# Reading a nanobody interface with an Fe-S oxidoreductase

The starting design is a nanobody that meets its target, an Fe-S oxidoreductase from Prolixibacteraceae, with all three CDR loops and part of its framework.

Target: MIKKIKRVQKVLKAAALHSEEFRKASQMECPAGCSLCCLKKDIYASPLEFLPLAYHLHQTDKADAFYDELELRAENTICGIFTPLSLDGWGCTEYEYRGLICRLFGHSTTSDKMHQKRMVTCKTLKETPAYQELKPAQLLQAPPFQDYYMQLAAIDFQLANESLPINQAIKRAIELVSTYYSYRGTKKPA

Starting nanobody: EVQLVESGGGLVQPGGSLTLSCAASGFTVSDSSVAWYRQAPGKKRELVAGIGRFGKIVYMDSVKGRFTISRDNAKNSVYLQMNSLRAEDTAVYYCARVSLRRERGYTLTPSWGQGTLVTVSS

Predicted structure:
């Protein structure tokens, strides 16, 4: 379990670093405080990319409470770690433990069946001058979505291929961690 | 038109070695994500090894240290060197160009070759 969690963390960190490098090089900047992508109700993810979050919740004795909160939500709703922080804004309460999709969306590419490179991004970024001036050679420098999903698949192929509504993916990750450590009788950290 | 043609499969004894080849056409291997998958009888197809656009290589745990993926950009080809073969490695092996489909999230959507059979038996 812990080796798998560390491998997932390495993939998530590499994705975030690659996205940050491309953001700086392309100058495709999100507006300050923008959270439009986090307000989407149809975000899907694998339970594998949330094993680090689930482990953190287990180690801090918050897993059961968070699981119960997620049980109260509709199947296709906004991400459960995204919450209002003030009247004017929203934030990710577990930003360090956000999933792979959260790190790649906006500043990454994919290849379609016709071998065309396409940005995986939002309308807000598409309207920026930096995006409109983006050259084809620069697209090749953006993080390729499929490469990071291949890295997850190499860790646990079956789990990586489970595509669930994001809160269901988080709940399943909590179940996997809790089941594993219940057999070990693991106590919370001191 | 994307085409992938696998070759090099066959019958081999446990502990033996085999080299699989994948000749690609209709796309450039060097700027694509290419992977080997396998499917044993009655089992789901699984990722074995992959090589990404920036040269990042991944292996499933059970083949790490025994299998080596490589590519030859001049021949537009990808290879899988399989050493220390075990009975559990018996499967049809598929070369695939990997892309993503946005259908209930983002999932890997391989474009498959025809496959080549590898049998590891005494």

Numbering is sequential along each chain, and residues belong to the nanobody unless marked as the target's. CDR1 and CDR2 lie around target D147, CDR3 reaches target I101 and F145, and framework residues Y37, E46 and L47 gather around target F157. All structures and outcomes here are computed predictions, untested by experiment.

Each round makes one change to the template, the best design so far.

## CDR1 and CDR2

Q: R53 hydrogen-bonds to target T109 and the backbone of target A142, but sits near the positive target K117. What does R53I do?

A: It ranks worse, and the template stays. The variant has no reliable placement on the target. Losing arginine's side-chain hydrogen bonds probably outweighs any relief from charge repulsion.

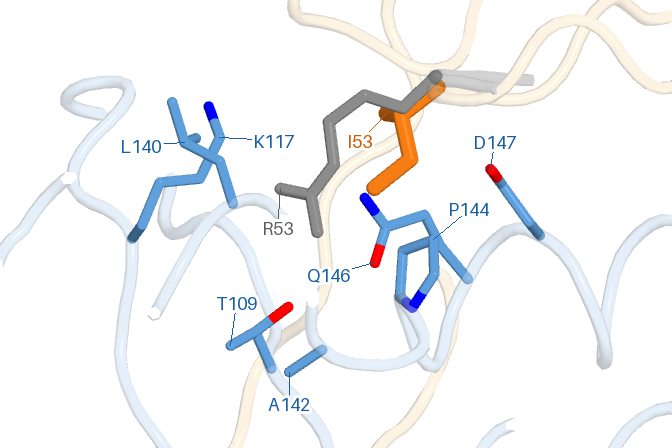
R53I laid onto the template's pose near target T109, K117 and A142, with the old side chain gray, the new one orange and target residues blue. In every panel, a dashed line is a polar contact in that particular model; the text goes by what most predictions agree on, which may be fewer bonds.

Q: V34, in CDR1, makes no steady contact with the target. How does V34M fare?

A: It is predicted to strengthen binding and joins the template. Methionine only grazes target M150, while R53 gains a hydrogen bond to the backbone of target L140 and K64 nears the like-charged target R7. The benefit may be indirect, through how the loops sit.

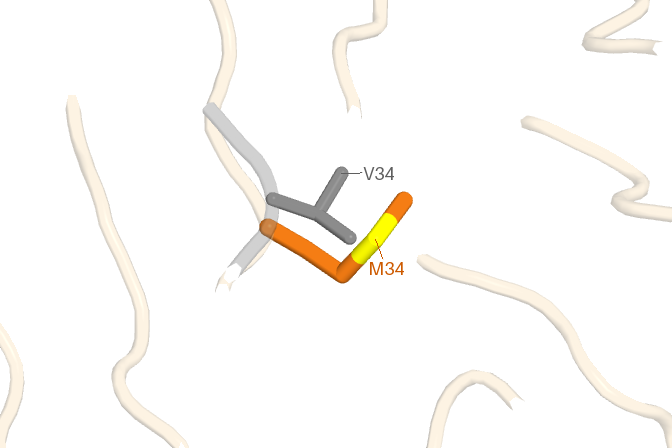
V34M, with no target residue close enough to be drawn.

Q: K56, in CDR2, rests against target Q151. What follows from K56R, which keeps the charge?

A: Predicted binding is far weaker, so lysine stays. No dependable binding arrangement emerges, and the original contact does not explain so large a loss.

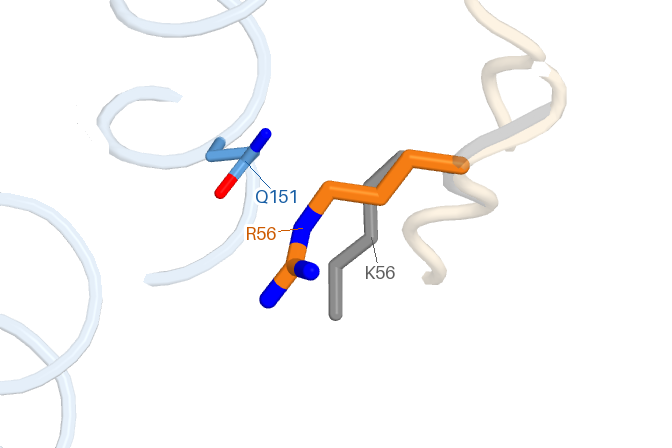
K56R overlaid on the template's pose, beside target Q151.

Q: R53 now hydrogen-bonds to target T109 and the backbone of target L140 and A142. What about R53L?

A: This round ranks far worse, with no clear docking position. Leucine, like isoleucine, has no side-chain hydrogen-bond donors, which suggests that hydrophobic bulk cannot replace arginine's polar tip.

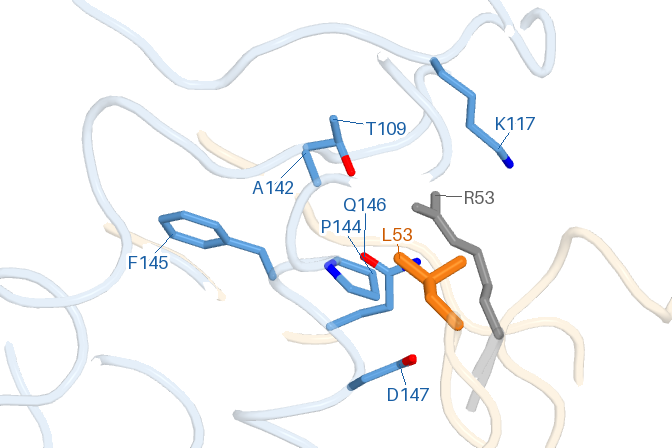
R53L overlaid on the template's pose, near target T109, A142 and P144.

Q: G52, in CDR2, lightly brushes target D147 and M150. What happens with G52D?

A: The change is computed to be strongly unfavorable, and the complex becomes uncertain. Aspartate probably crowds a tight spot while bringing negative charge toward target D147.

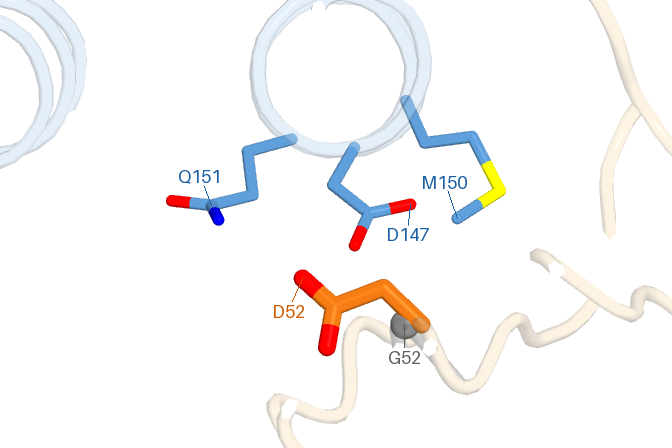
G52D overlaid on the template's pose, near target D147, M150 and Q151.

Q: S33, in CDR1, hydrogen-bonds to target Q146 and D147. How does S33H compare?

A: It is expected to reduce affinity sharply, and its placement is unresolved. Histidine can form hydrogen bonds too, but its ring may not fit where serine's small hydroxyl does.

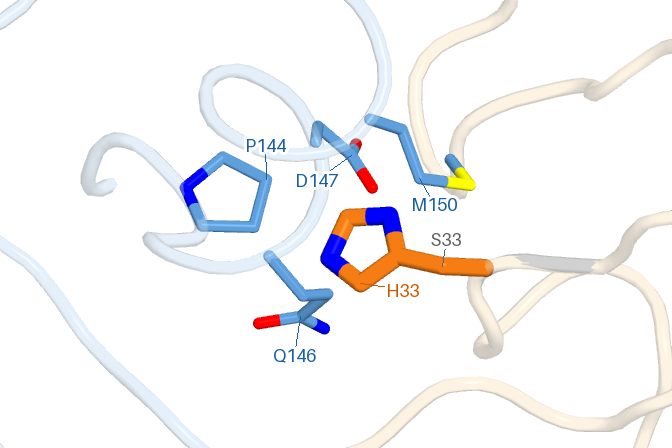
S33H overlaid on the template's pose, near target Q146 and D147.

Q: F54, in CDR2, lies against target H18, Q141 and P144. What is the effect of F54V?

A: Predicted binding is much weaker, so phenylalanine remains. The new contacts cannot be assigned reliably, but valine is probably too short to span the surface that the ring covers.

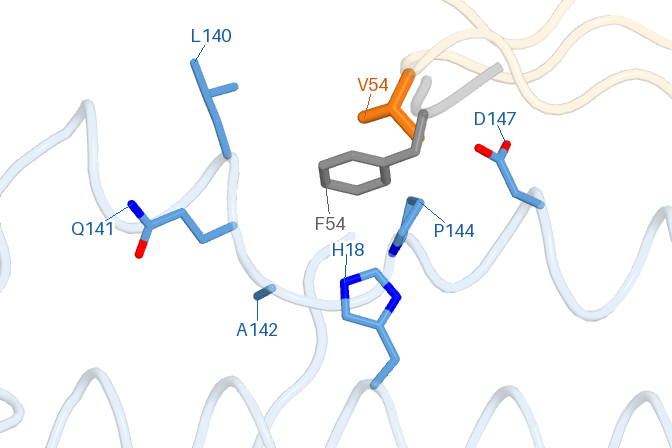
F54V among target H18, Q141 and P144.

## The base of CDR3

Q: R97 hydrogen-bonds to target H115. Where does R97Y rank?

A: It ranks far better and is carried forward. Tyrosine lies against target K113 and H115 and hydrogen-bonds to the backbone of target D112. Nearby, S99 meets target D112, L100 forms a backbone-to-backbone hydrogen bond with target S111, and Y106 reaches target T110. A less polar, uncharged side chain near target K113 may let CDR3 settle along this strand.

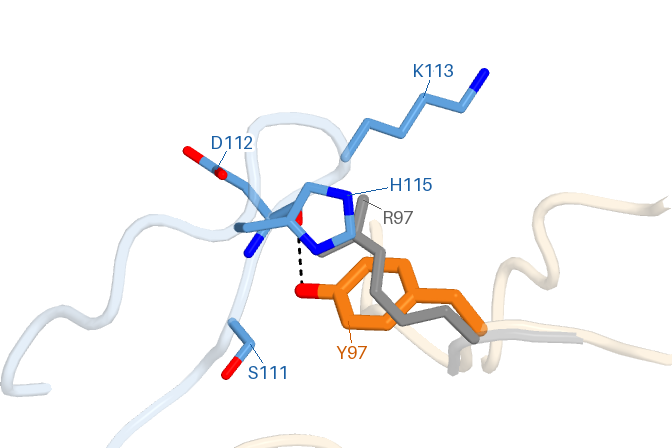
R97Y beside target S111, D112, K113 and H115.

Q: With Y97 contacting target D112, K113 and H115, what does Y97T do?

A: It is predicted to weaken binding greatly, and tyrosine stays. The variant finds no convincing fit. Threonine, both small and polar, may offer too little nonpolar surface in this template.

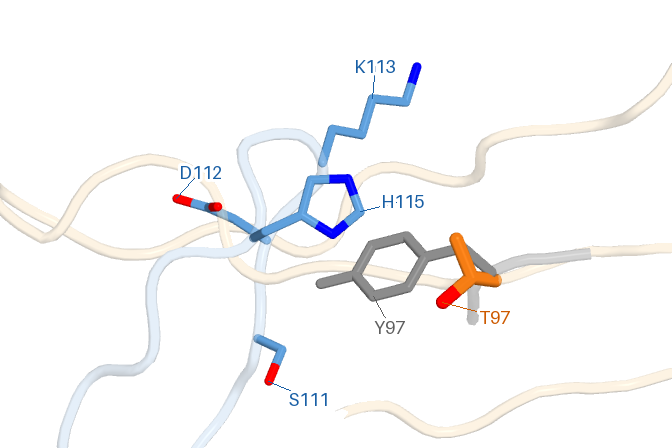
Y97T overlaid on the template's pose, near target D112, K113 and H115.

## CDR2 along the target helix

Q: Return to K56 and its contact with target Q151. What if K56G removes the side chain?

A: The variant ranks far worse. Glycine keeps no lasting contact with the target and may loosen the loop. Since arginine also fares badly, lysine's particular shape seems to matter beyond its charge.

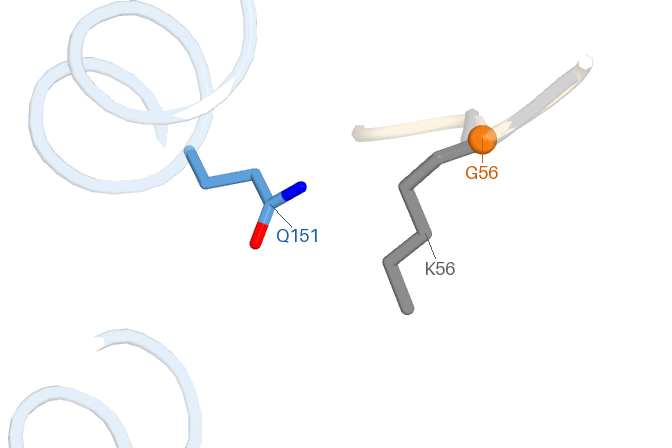
K56G beside target Q151.

Q: G52 still skims target D147 and M150. How does G52R fare, placing a positive charge near that aspartate?

A: Predicted binding is far weaker, with no trustworthy placement. Side chains of either charge lose here, so lack of room, or a backbone shape that suits glycine, is the likelier cause.

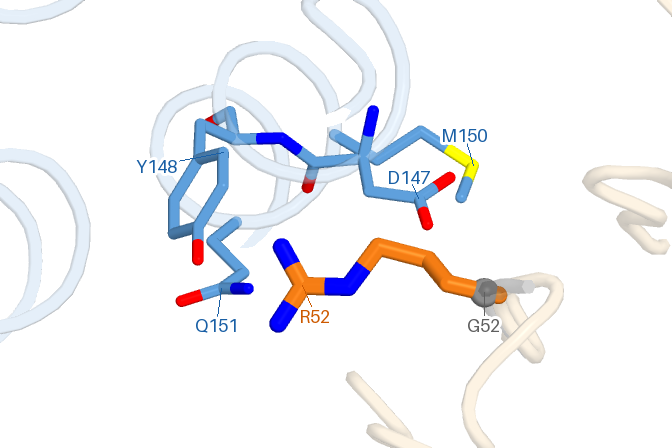
G52R overlaid on the template's pose, near target D147, Y148, M150 and Q151.

Q: V58 nestles against target Q151 and A154. What comes of V58Y?

A: It is computed to be highly unfavorable, so valine stays. Tyrosine touches target M150 and Q151 but gives up target A154. The larger ring may keep the nanobody from seating closely on the helix.

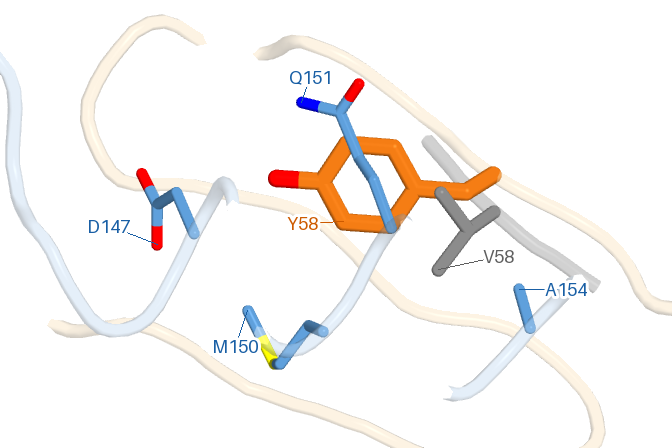
V58Y near target M150, Q151 and A154.

## CDR3 between strand and helix

Q: S99 sits against target D112. What does S99D bring?

A: It is expected to reduce affinity greatly, and serine stays. No reliable complex is predicted, but repulsion between the two aspartates is a plausible cause.

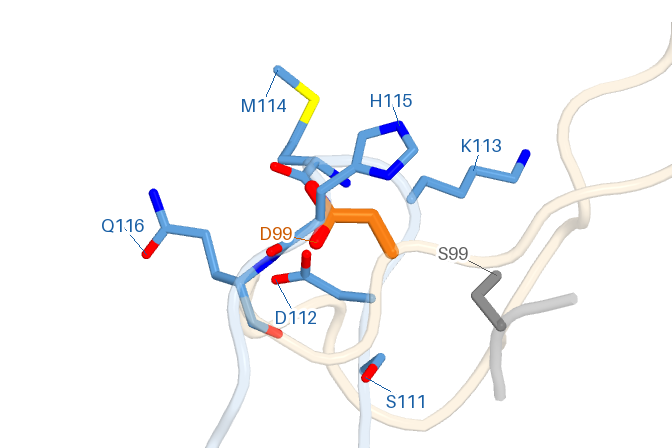
S99D overlaid on the template's pose, near target S111, D112 and K113.

Q: L100 touches target T110, F145 and Q146, and its backbone pairs with target S111. How does L100W compare?

A: It ranks better and enters the template. Tryptophan keeps target F145 and Q146, adds target I101, V120 and Y149, and makes its backbone hydrogen bond to target T110. The broad ring probably fills this largely hydrophobic patch more fully.

Its neighbors adjust as well. Y97 trades its hydrogen bond to target D112 for one to target S111, and S99 leaves target D112 to bond with target T110. R53 is no longer close to target K117.

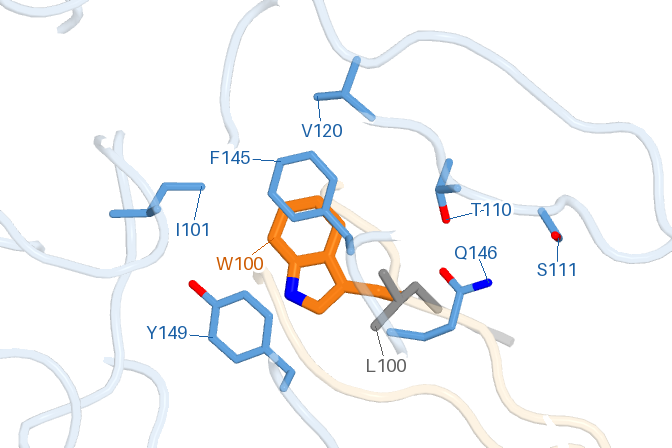
L100W among target I101, V120, F145, Q146 and Y149.

Q: Y97 now hydrogen-bonds to target S111 and leans on target H115. What happens with Y97V?

A: Predicted binding is about the same, and the template keeps tyrosine. Valine only brushes target H115, and R53 again approaches target K117. The ring and its hydrogen bond thus appear dispensable here. Valine may be tolerated because it is less polar than threonine, or because W100 now anchors the loop. The two substitutions are made in different templates, so these explanations cannot be separated.

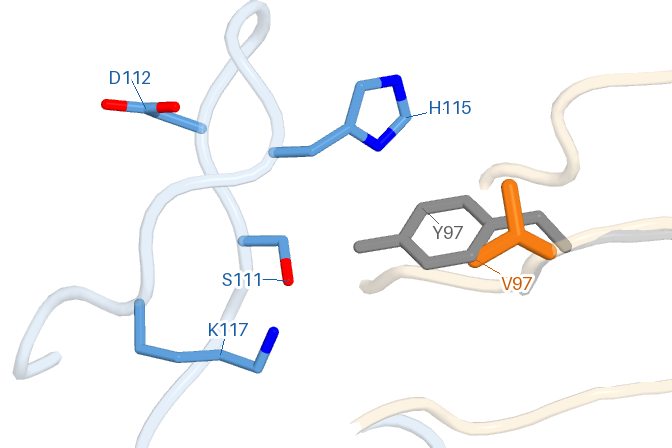
Y97V near target S111, H115 and K117.

## The whole interface

The best design carries V34M/R97Y/L100W and ranks far better than the start, with a confidently predicted interface.

Final nanobody: EVQLVESGGGLVQPGGSLTLSCAASGFTVSDSSMAWYRQAPGKKRELVAGIGRFGKIVYMDSVKGRFTISRDNAKNSVYLQMNSLRAEDTAVYYCAYVSWRRERGYTLTPSWGQGTLVTVSS

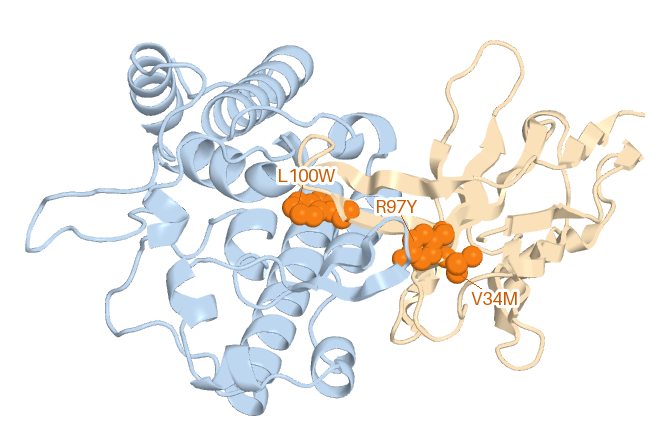
The final complex, with the target pale blue, the nanobody pale orange and the side chains of V34M/R97Y/L100W as orange spheres.

What does this target want from a binder? In CDR3, the predictions favor a large aromatic at position 100, facing target I101, V120, F145 and Y149. At 97 they favor tyrosine over arginine or threonine, although valine does about as well alongside W100. In CDR1, they prefer methionine to valine at 34 and a small hydrogen-bonding serine at 33.

In CDR2, they favor glycine at 52, arginine's hydrogen bonds at 53, an aromatic ring at 54, lysine at 56 and a compact valine at 58. The framework contacts around target F157 persist, though no round tests them.

The predictions argue against adding bulk at 33, 52 or 58, along the target helix from Q146 to A154. They also disfavor aliphatic replacements for R53, shrinking F54, exchanging K56 for arginine or glycine, and placing a negative charge at 99 beside target D112.